Designing a minibinder for the immunity protein Imm1

The binder covers a surface of Imm1, an immunity protein from Actinomycetes, where strands bearing aromatic and polar side chains are bordered by loops, one of them acidic. The binder has 76 residues and lays its second helix across this surface, with the first and third helices touching the edges.

Target sequence: MTATDTTTVITVVFNADFYYARSAAEVAGLVRMIVEEPPGLVCTVYVWDRPCLSFREAGGPAYPTGRLRVSTSPATGWGAMNYWDHGTPDGRVVDSLNPDSGERAPVLCLDTDGADFPASAALPLDQVREAVAEYCRTGARPTCVQWQPGKWT

Starting binder sequence: GKEEKIKYIKKVKKFLKEVGQKYKDPKIARQIFVVSQIALILMYFVKNNKPESEIQFLLDALKENVKILEELVAAQ

The two are predicted to dock like this:
């Protein structure tokens, strides 16, 4: 067995395709895609020591310990996020929180099956970009935005 | 068929919402997460006509992990 450091792999599920990043340059490219490309569906980001779908290679149920969901409307400049990780004391999912209400935001999808974010979750895309980039660096709940109780998806 | 898989996935997602509203046990929350991620990926694969062997692997994993969740709920 080779004694090497664990390499962090960012997995992005975007428009039903899987994208992987291992370098800072690759991560920056995926963050740009997440906020700038028109999504067909909600995007999901995983930070793990391997590609997301490798859970069948791990010799048992070795799933990522959290994820960040990202929904965007690049044409209007709004997005929203839903977060969970296994370290949360009560296991509660959270949505992003815009303290200024987000009243002018379009309806943003939370889930492929028609659930929507509350209007209070909608943030300007520059804040979503910063939060997604922070998540990719830390694998933890972004601190650069506020959060509120959310719905499981 | 494709439609039956989608119907099953939607049924599982409804179950996750119900369990998540009722129980706050961290073990249940972790298992809800696992099931939800398999269900999400399986829905993407089914809707995008990914290879049947990959779809079947995820479907089997989904069913197995739903059973684990049901056992955790029953132990409450």
């Amino acid at each position: 067995m080779t004694a090497t450091d664990t390499t962090t792999v960012i997995t992005v599920v975007f428009n039903a395709d899987f994208y992987y990043a291992r370098s800072a340059a690759e991560v920056a490219g995926l963050v740009r895609m997440i906020v700038e490309e028109p999504p067909g569906l909600v995007c999901t980001v995983y930070v793990w020591d391997r590609p997301c779908l490798s859970f069948r290679e791990a010799g048992g149920p070795a799933y990522p310990t959290g994820r960040l969901r990202v929904s965007t409307s690049p044409a209007t400049g709004w997005g929203a996020m839903n977060y969970w990780d296994h370290g949360t004391p009560d296991g509660r999912v959270v949505d992003s929180l815009n303290p200024d209400s987000g009243e002018r935001a379009p309806v943003l999808c939370l889930d492929t099956d028609g659930a929507d974010f509350p209007a209070s979750a909608a943030l300007p895309l520059d804040q979503v970009r910063e939060a997604v980039a922070e998540y990719c660096r830390t694998g933890a709940r972004p601190t650069c935005v506020q959060w509120q109780p959310g719905k499981w998806t | 068929g494709k439609e039956e898989k989608i119907k099953y996935i939607k049924k599982v997602k409804k179950f996750l919402k119900e369990v998540g509203q009722k129980y706050k046990d961290p073990k249940i929350a972790r298992q809800i997460f696992v099931v939800s991620q398999i269900a999400l990926i399986l829905m993407y694969f089914v809707k995008n006509n990914k290879p049947e062997s990959e779809i079947q692997f995820l479907l089997d994993a989904l069913k197995e992990n739903v059973k684990i969740l049901e056992e955790l709920v029953a132990a409450q």

All structures and binding outcomes here are computed predictions, with no experimental measurement behind them. Each variant is made from and compared with the working design, the best so far, which is initially the starting binder. Edits always refer to binder residues.

1. Q: What does K24R/Q37M/L58E do? The binder's loop residue K24 has no steady partner, Q37 in helix 2 hydrogen-bonds to target Y46, and L58 in helix 3 rests on target F55. A: It is predicted to weaken binding greatly. The variant has no reliable pose, so contacts cannot show which edit is responsible.

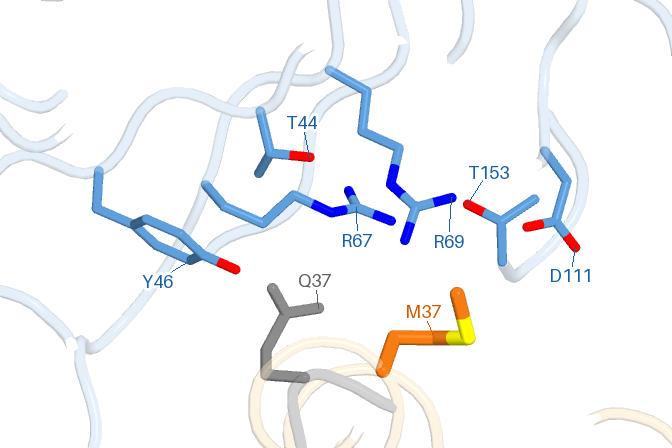
Q37M overlaid on the earlier pose near target Y46 and R67, with the old side chain gray, the new one orange and target residues blue. Here and below, any dashes link polar atoms that lie close in one sampled model; the text goes by what most predictions agree on, which may be fewer bonds.

2. Q: How does A29L/Q37M/L40F, all in helix 2, fare? A29 grazes target W84, Q37 bonds to target Y46, and L40 lies against target R69 and T112. A: The modelled interaction gets much weaker, again without a dependable pose. Both variants so far contain Q37M, but neither isolates it.

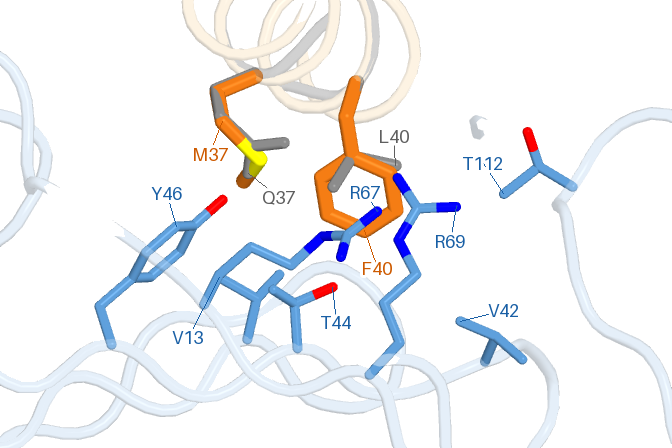
Q37M and L40F overlaid on the earlier pose near target Y46, R69 and T112.

3. Q: What about K13A/Q37V/N48R? K13 in helix 1 forms salt bridges with target D111 and D113, Q37 bonds to target Y46, and N48 in helix 2 meets target A16. A: This is predicted to diminish binding sharply, and the binder's placement is uncertain. Losing a positive charge beside the acidic loop is one possible cause.

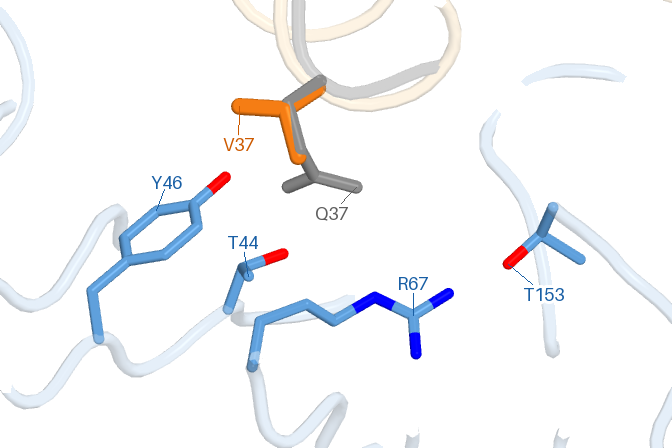
Q37V overlaid on the earlier pose near target T44 and Y46.

4. Q: What happens with M43H, where the helix 2 methionine only brushes target T112 and D113? A: It is predicted to strengthen binding and joins the working design. H43 sits against target T112 and hydrogen-bonds to it, while binder Q37 gains contact with target Y63. A polar ring probably suits this polar loop better than a flexible, greasy chain.

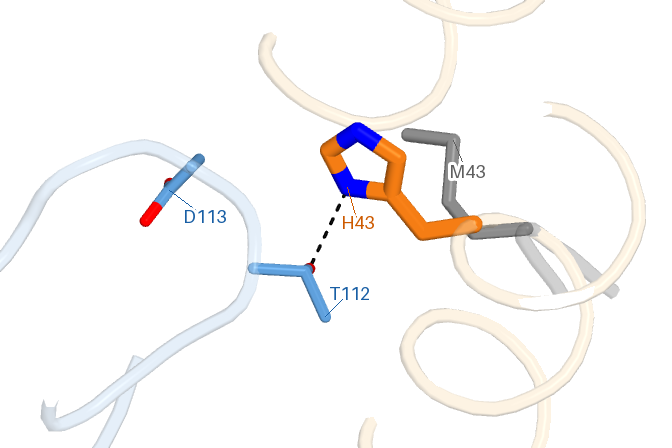
M43H beside target T112 and D113.

5. Q: F45 in helix 2 rests on target A16 and F18. What does F45M do? A: The modelled interaction gets far weaker. M45 finds no steady partner, and binder L16 and F33 lose contacts elsewhere. Methionine apparently cannot stand in for the ring on this hydrophobic patch, though the distant losses may also matter.

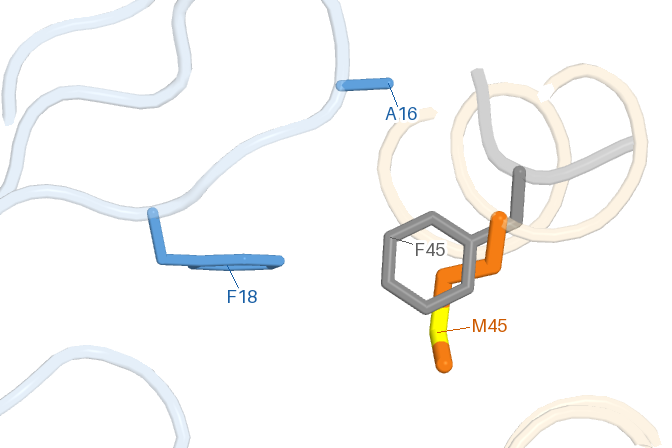
F45M beside target A16 and F18.

6. Q: Binder A29 now lightly touches target H86. What follows from A29L? A: Predicted binding is about the same, so A29 stays. L29 reaches target G91, and a salt bridge to target D113 passes from binder K13 to K17. These and other gains and losses may simply cancel.

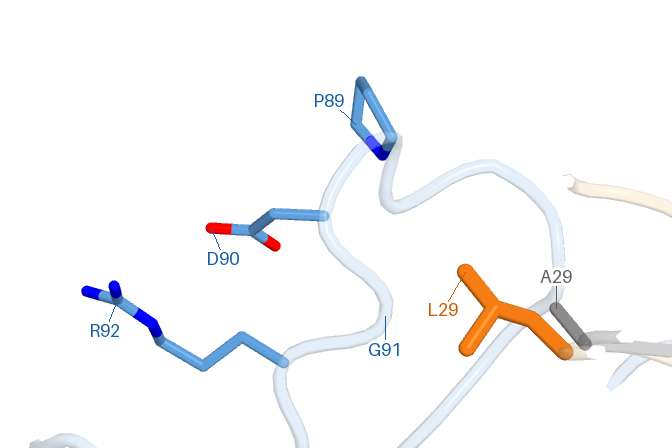
A29L beside target D90 and G91.

7. Q: How does L16V/H43N/Y44R compare? L16 in helix 1 contacts target W152, and H43 bonds to target T112. Y44 in helix 2 nestles among target V13, A16, L41 and T112 and bonds to the backbone of target V42. A: It is predicted to weaken binding. V16 and N43 hardly reach their partners, although R44 keeps much of the packing and bonds to the target backbone at V13 and V42. The two shortened side chains may be the cost, but no edit is tested alone.

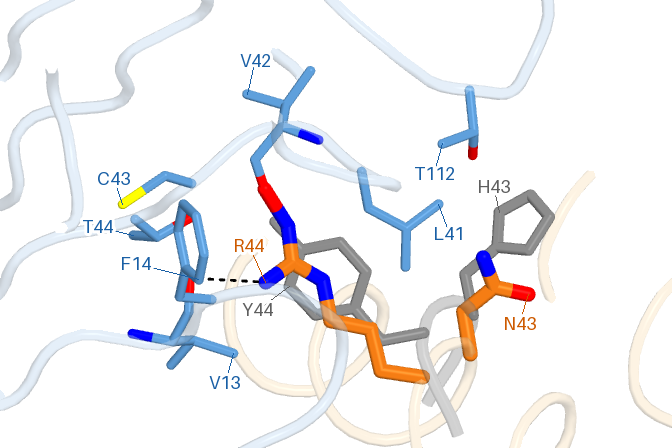
Y44R and H43N near target V13, L41, V42 and T112.

8. Q: P26, early in helix 2, has no steady target contact. What does P26E bring? A: The modelled interaction gets weaker. E26 just grazes target H86, while binder L16, F33 and Q37 lose their respective contacts with target W152, H86 and Y63. Proline restricts the backbone, so it may help position the helix.

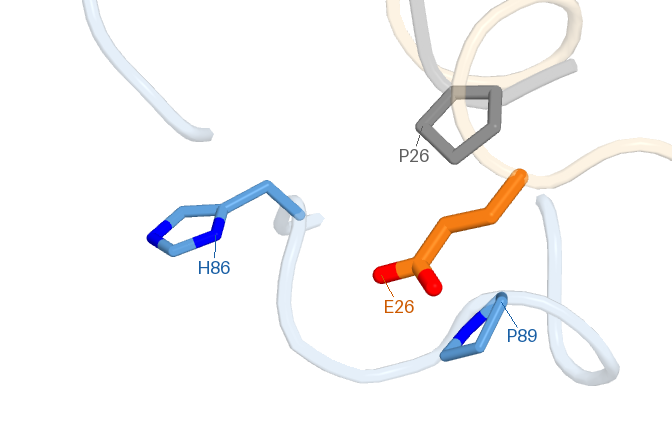
P26E near target H86 and P89.

9. Q: What is the effect of H43L/N48I/F57D? H43 bonds to target T112, N48 meets target A16, and F57 in helix 3 lies on target F55. A: The set is predicted to diminish binding. I48 still meets target A16, but L43 loses the hydrogen bond and D57 only skims target R56. Either the lost bond or the lost aromatic contact could contribute.

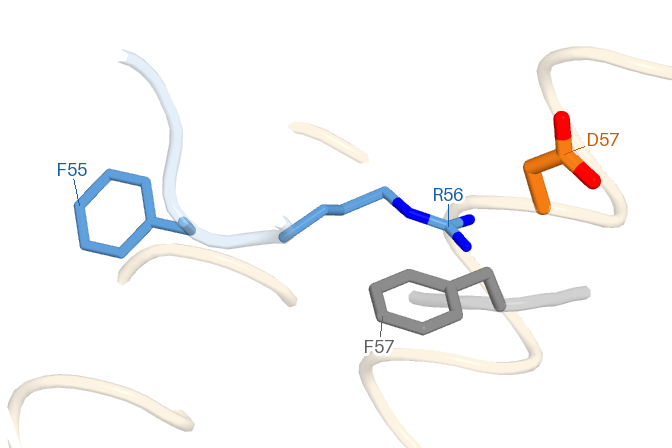
F57D beside target F55 and R56.

10. Q: And V19A/V34I/F45A? V19 in helix 1 has no steady partner, V34 in helix 2 brushes target Y63, and F45 covers target A16 and F18. A: The modelled interaction is essentially unchanged, and the edits are not kept. Neither alanine holds a target contact, but I34 settles against target Y63. That may offset the missing ring, or the result for F45M may reflect more than the ring's loss.

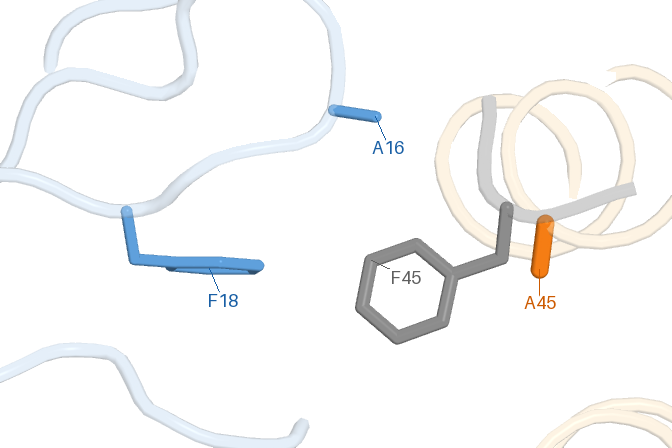
F45A beside target A16 and F18.

11. Q: What does H43L do alone, replacing the histidine bonded to target T112? A: It is predicted to weaken binding greatly. L43 scarcely reaches target T112 and the binder shifts, suggesting that the histidine helps fix the pose. The drop is larger than in variant 9, so the accompanying edits there may have cushioned it.

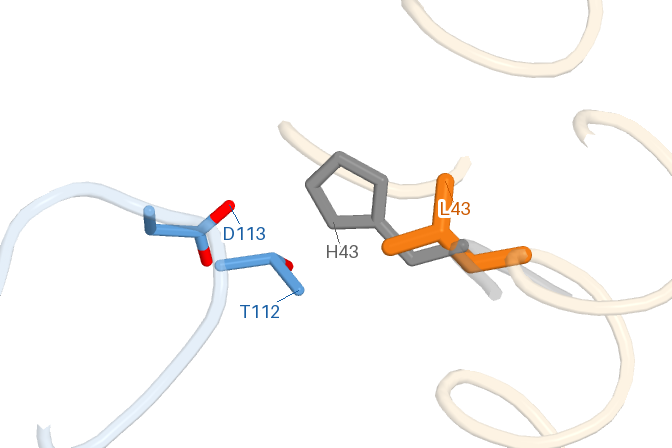
H43L beside target T112 and D113.

12. Q: How does A29Q/H43N/F57E fare? A29 grazes target H86, H43 bonds to target T112, and F57 lies on target F55. A: The modelled interaction gets much weaker. Yet Q29 still grazes target H86, N43 bonds to target T112 and D113, and E57 keeps target F55 while forming a salt bridge with target R56. These contacts do not explain the result, a reminder that extra polar bonds guarantee nothing.

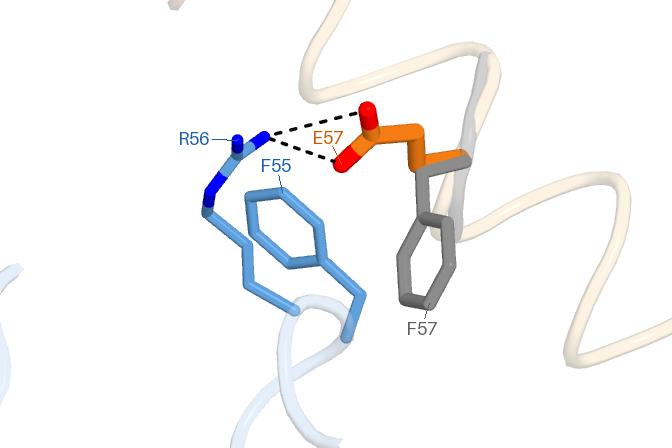
F57E beside target F55 and R56.

13. Q: Binder Q37 bonds to target Y46 and lies against both it and target Y63. What does Q37M do alone? A: It is predicted to boost binding and enters the working design. M37 fits against target Y46, C52 and P64, and binder F33 gains target P64 and W152. Hydrophobic packing seems able to replace the hydrogen bond. Variants 1 and 2 may therefore have suffered from their other edits, though they also lacked H43.

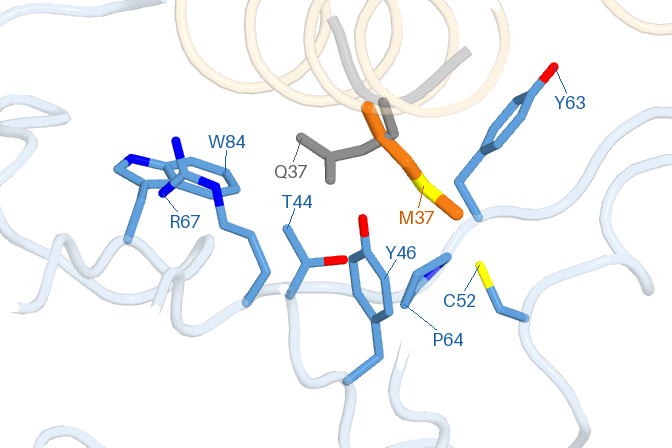
Q37M among target Y46, C52, Y63 and P64.

14. Q: Binder V34 now rests on target Y63. What comes of V34A? A: It is predicted to diminish binding steeply. A34 still meets target Y63, but binder I38, a helical turn away, no longer does. Bulk at position 34 probably supports packing around this tyrosine, consistent with isoleucine being tolerated in variant 10.

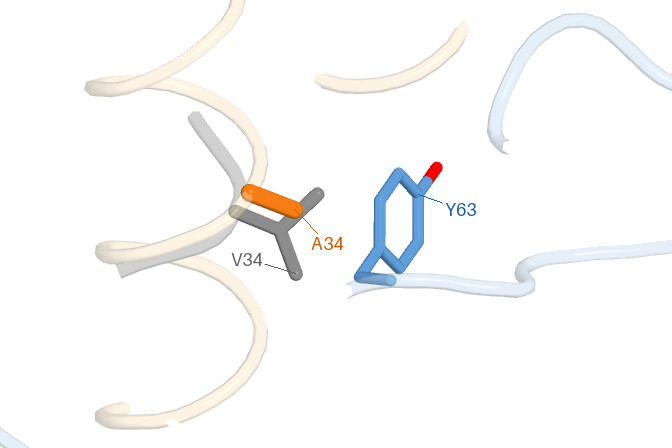
V34A beside target Y63.

15. Q: S36 in helix 2 hydrogen-bonds to target R69 and the backbone of target T153. What about S36D? A: The modelled interaction gets far weaker. D36 forms a salt bridge with target R69, but the backbone bond disappears and binder F33 loses target W152. The bridge may not repay the cost of stripping water from a charged group in the interface.

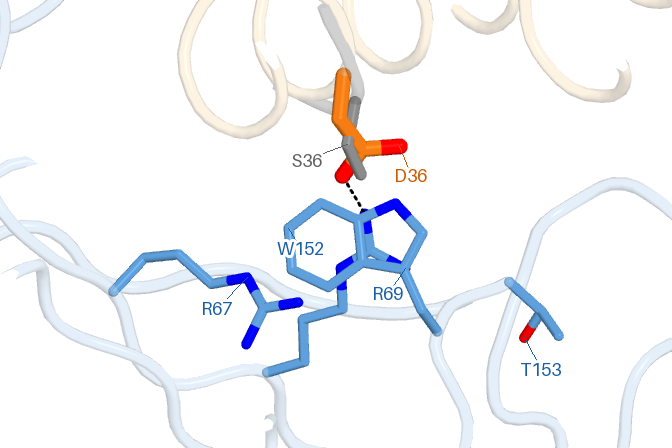
S36D near target R69, W152 and T153.

16. Q: What does G20Q/F33L/M37Q do? G20 in helix 1 just brushes target W152. F33 in helix 2 contacts target Y46, P64, G66, R67, W84 and W152, and M37 meets target Y46, C52 and P64. A: It is predicted to strengthen binding greatly and becomes the working design. In a shifted pose, Q20 lies against target W84 and W152 and bonds to the backbone of target G91. L33 covers target T65, G66, R67 and W84, while the restored Q37 bonds to target T44 and Y46. The smaller leucine may make room for both glutamines to engage, but the credit belongs to the set.

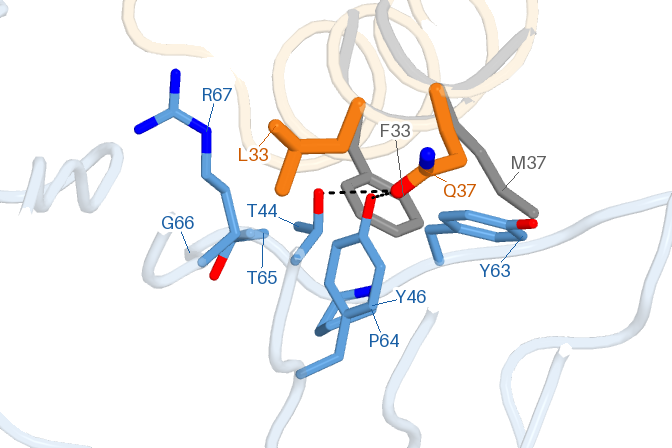
F33L and M37Q near target T44, Y46, G66 and R67, with the old binder overlaid on the new pose.

Variant 16 is the best design overall. It differs from the start by G20Q/F33L/M43H and is predicted to bind far more strongly, with a confidently modelled interface.

Final binder sequence: GKEEKIKYIKKVKKFLKEVQQKYKDPKIARQILVVSQIALILHYFVKNNKPESEIQFLLDALKENVKILEELVAAQ

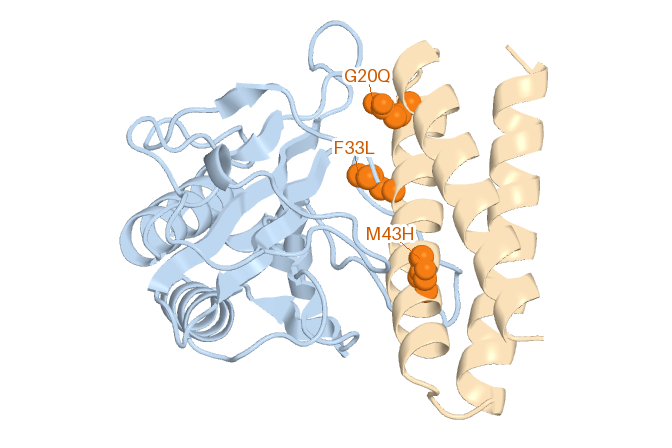
The final complex, with the target pale blue, the binder pale orange and side chains that differ from the start as orange spheres.

What does Imm1 want from a binder? The predictions favor an interface carried by helix 2, with histidine at 43 bonding to the loop around target T112 and D113, a small neutral serine at 36 facing target R69, and a branched hydrophobic residue at 34 against target Y63. Position 37, facing target Y46, depends on its neighbors: methionine is favored alongside binder G20 and F33, but the best combination has Q37 with Q20 and L33.

Around that core, the favored design sets lysines at 10, 13 and 47 against the target's acidic loop and keeps aromatic residues at 44, 45 and 57, although most of these are not tested singly. The predictions argue against leucine at 43, aspartate at 36, alanine at 34, methionine at 45 and glutamate in place of P26, and against assuming that a new salt bridge is worth more than the contact it replaces.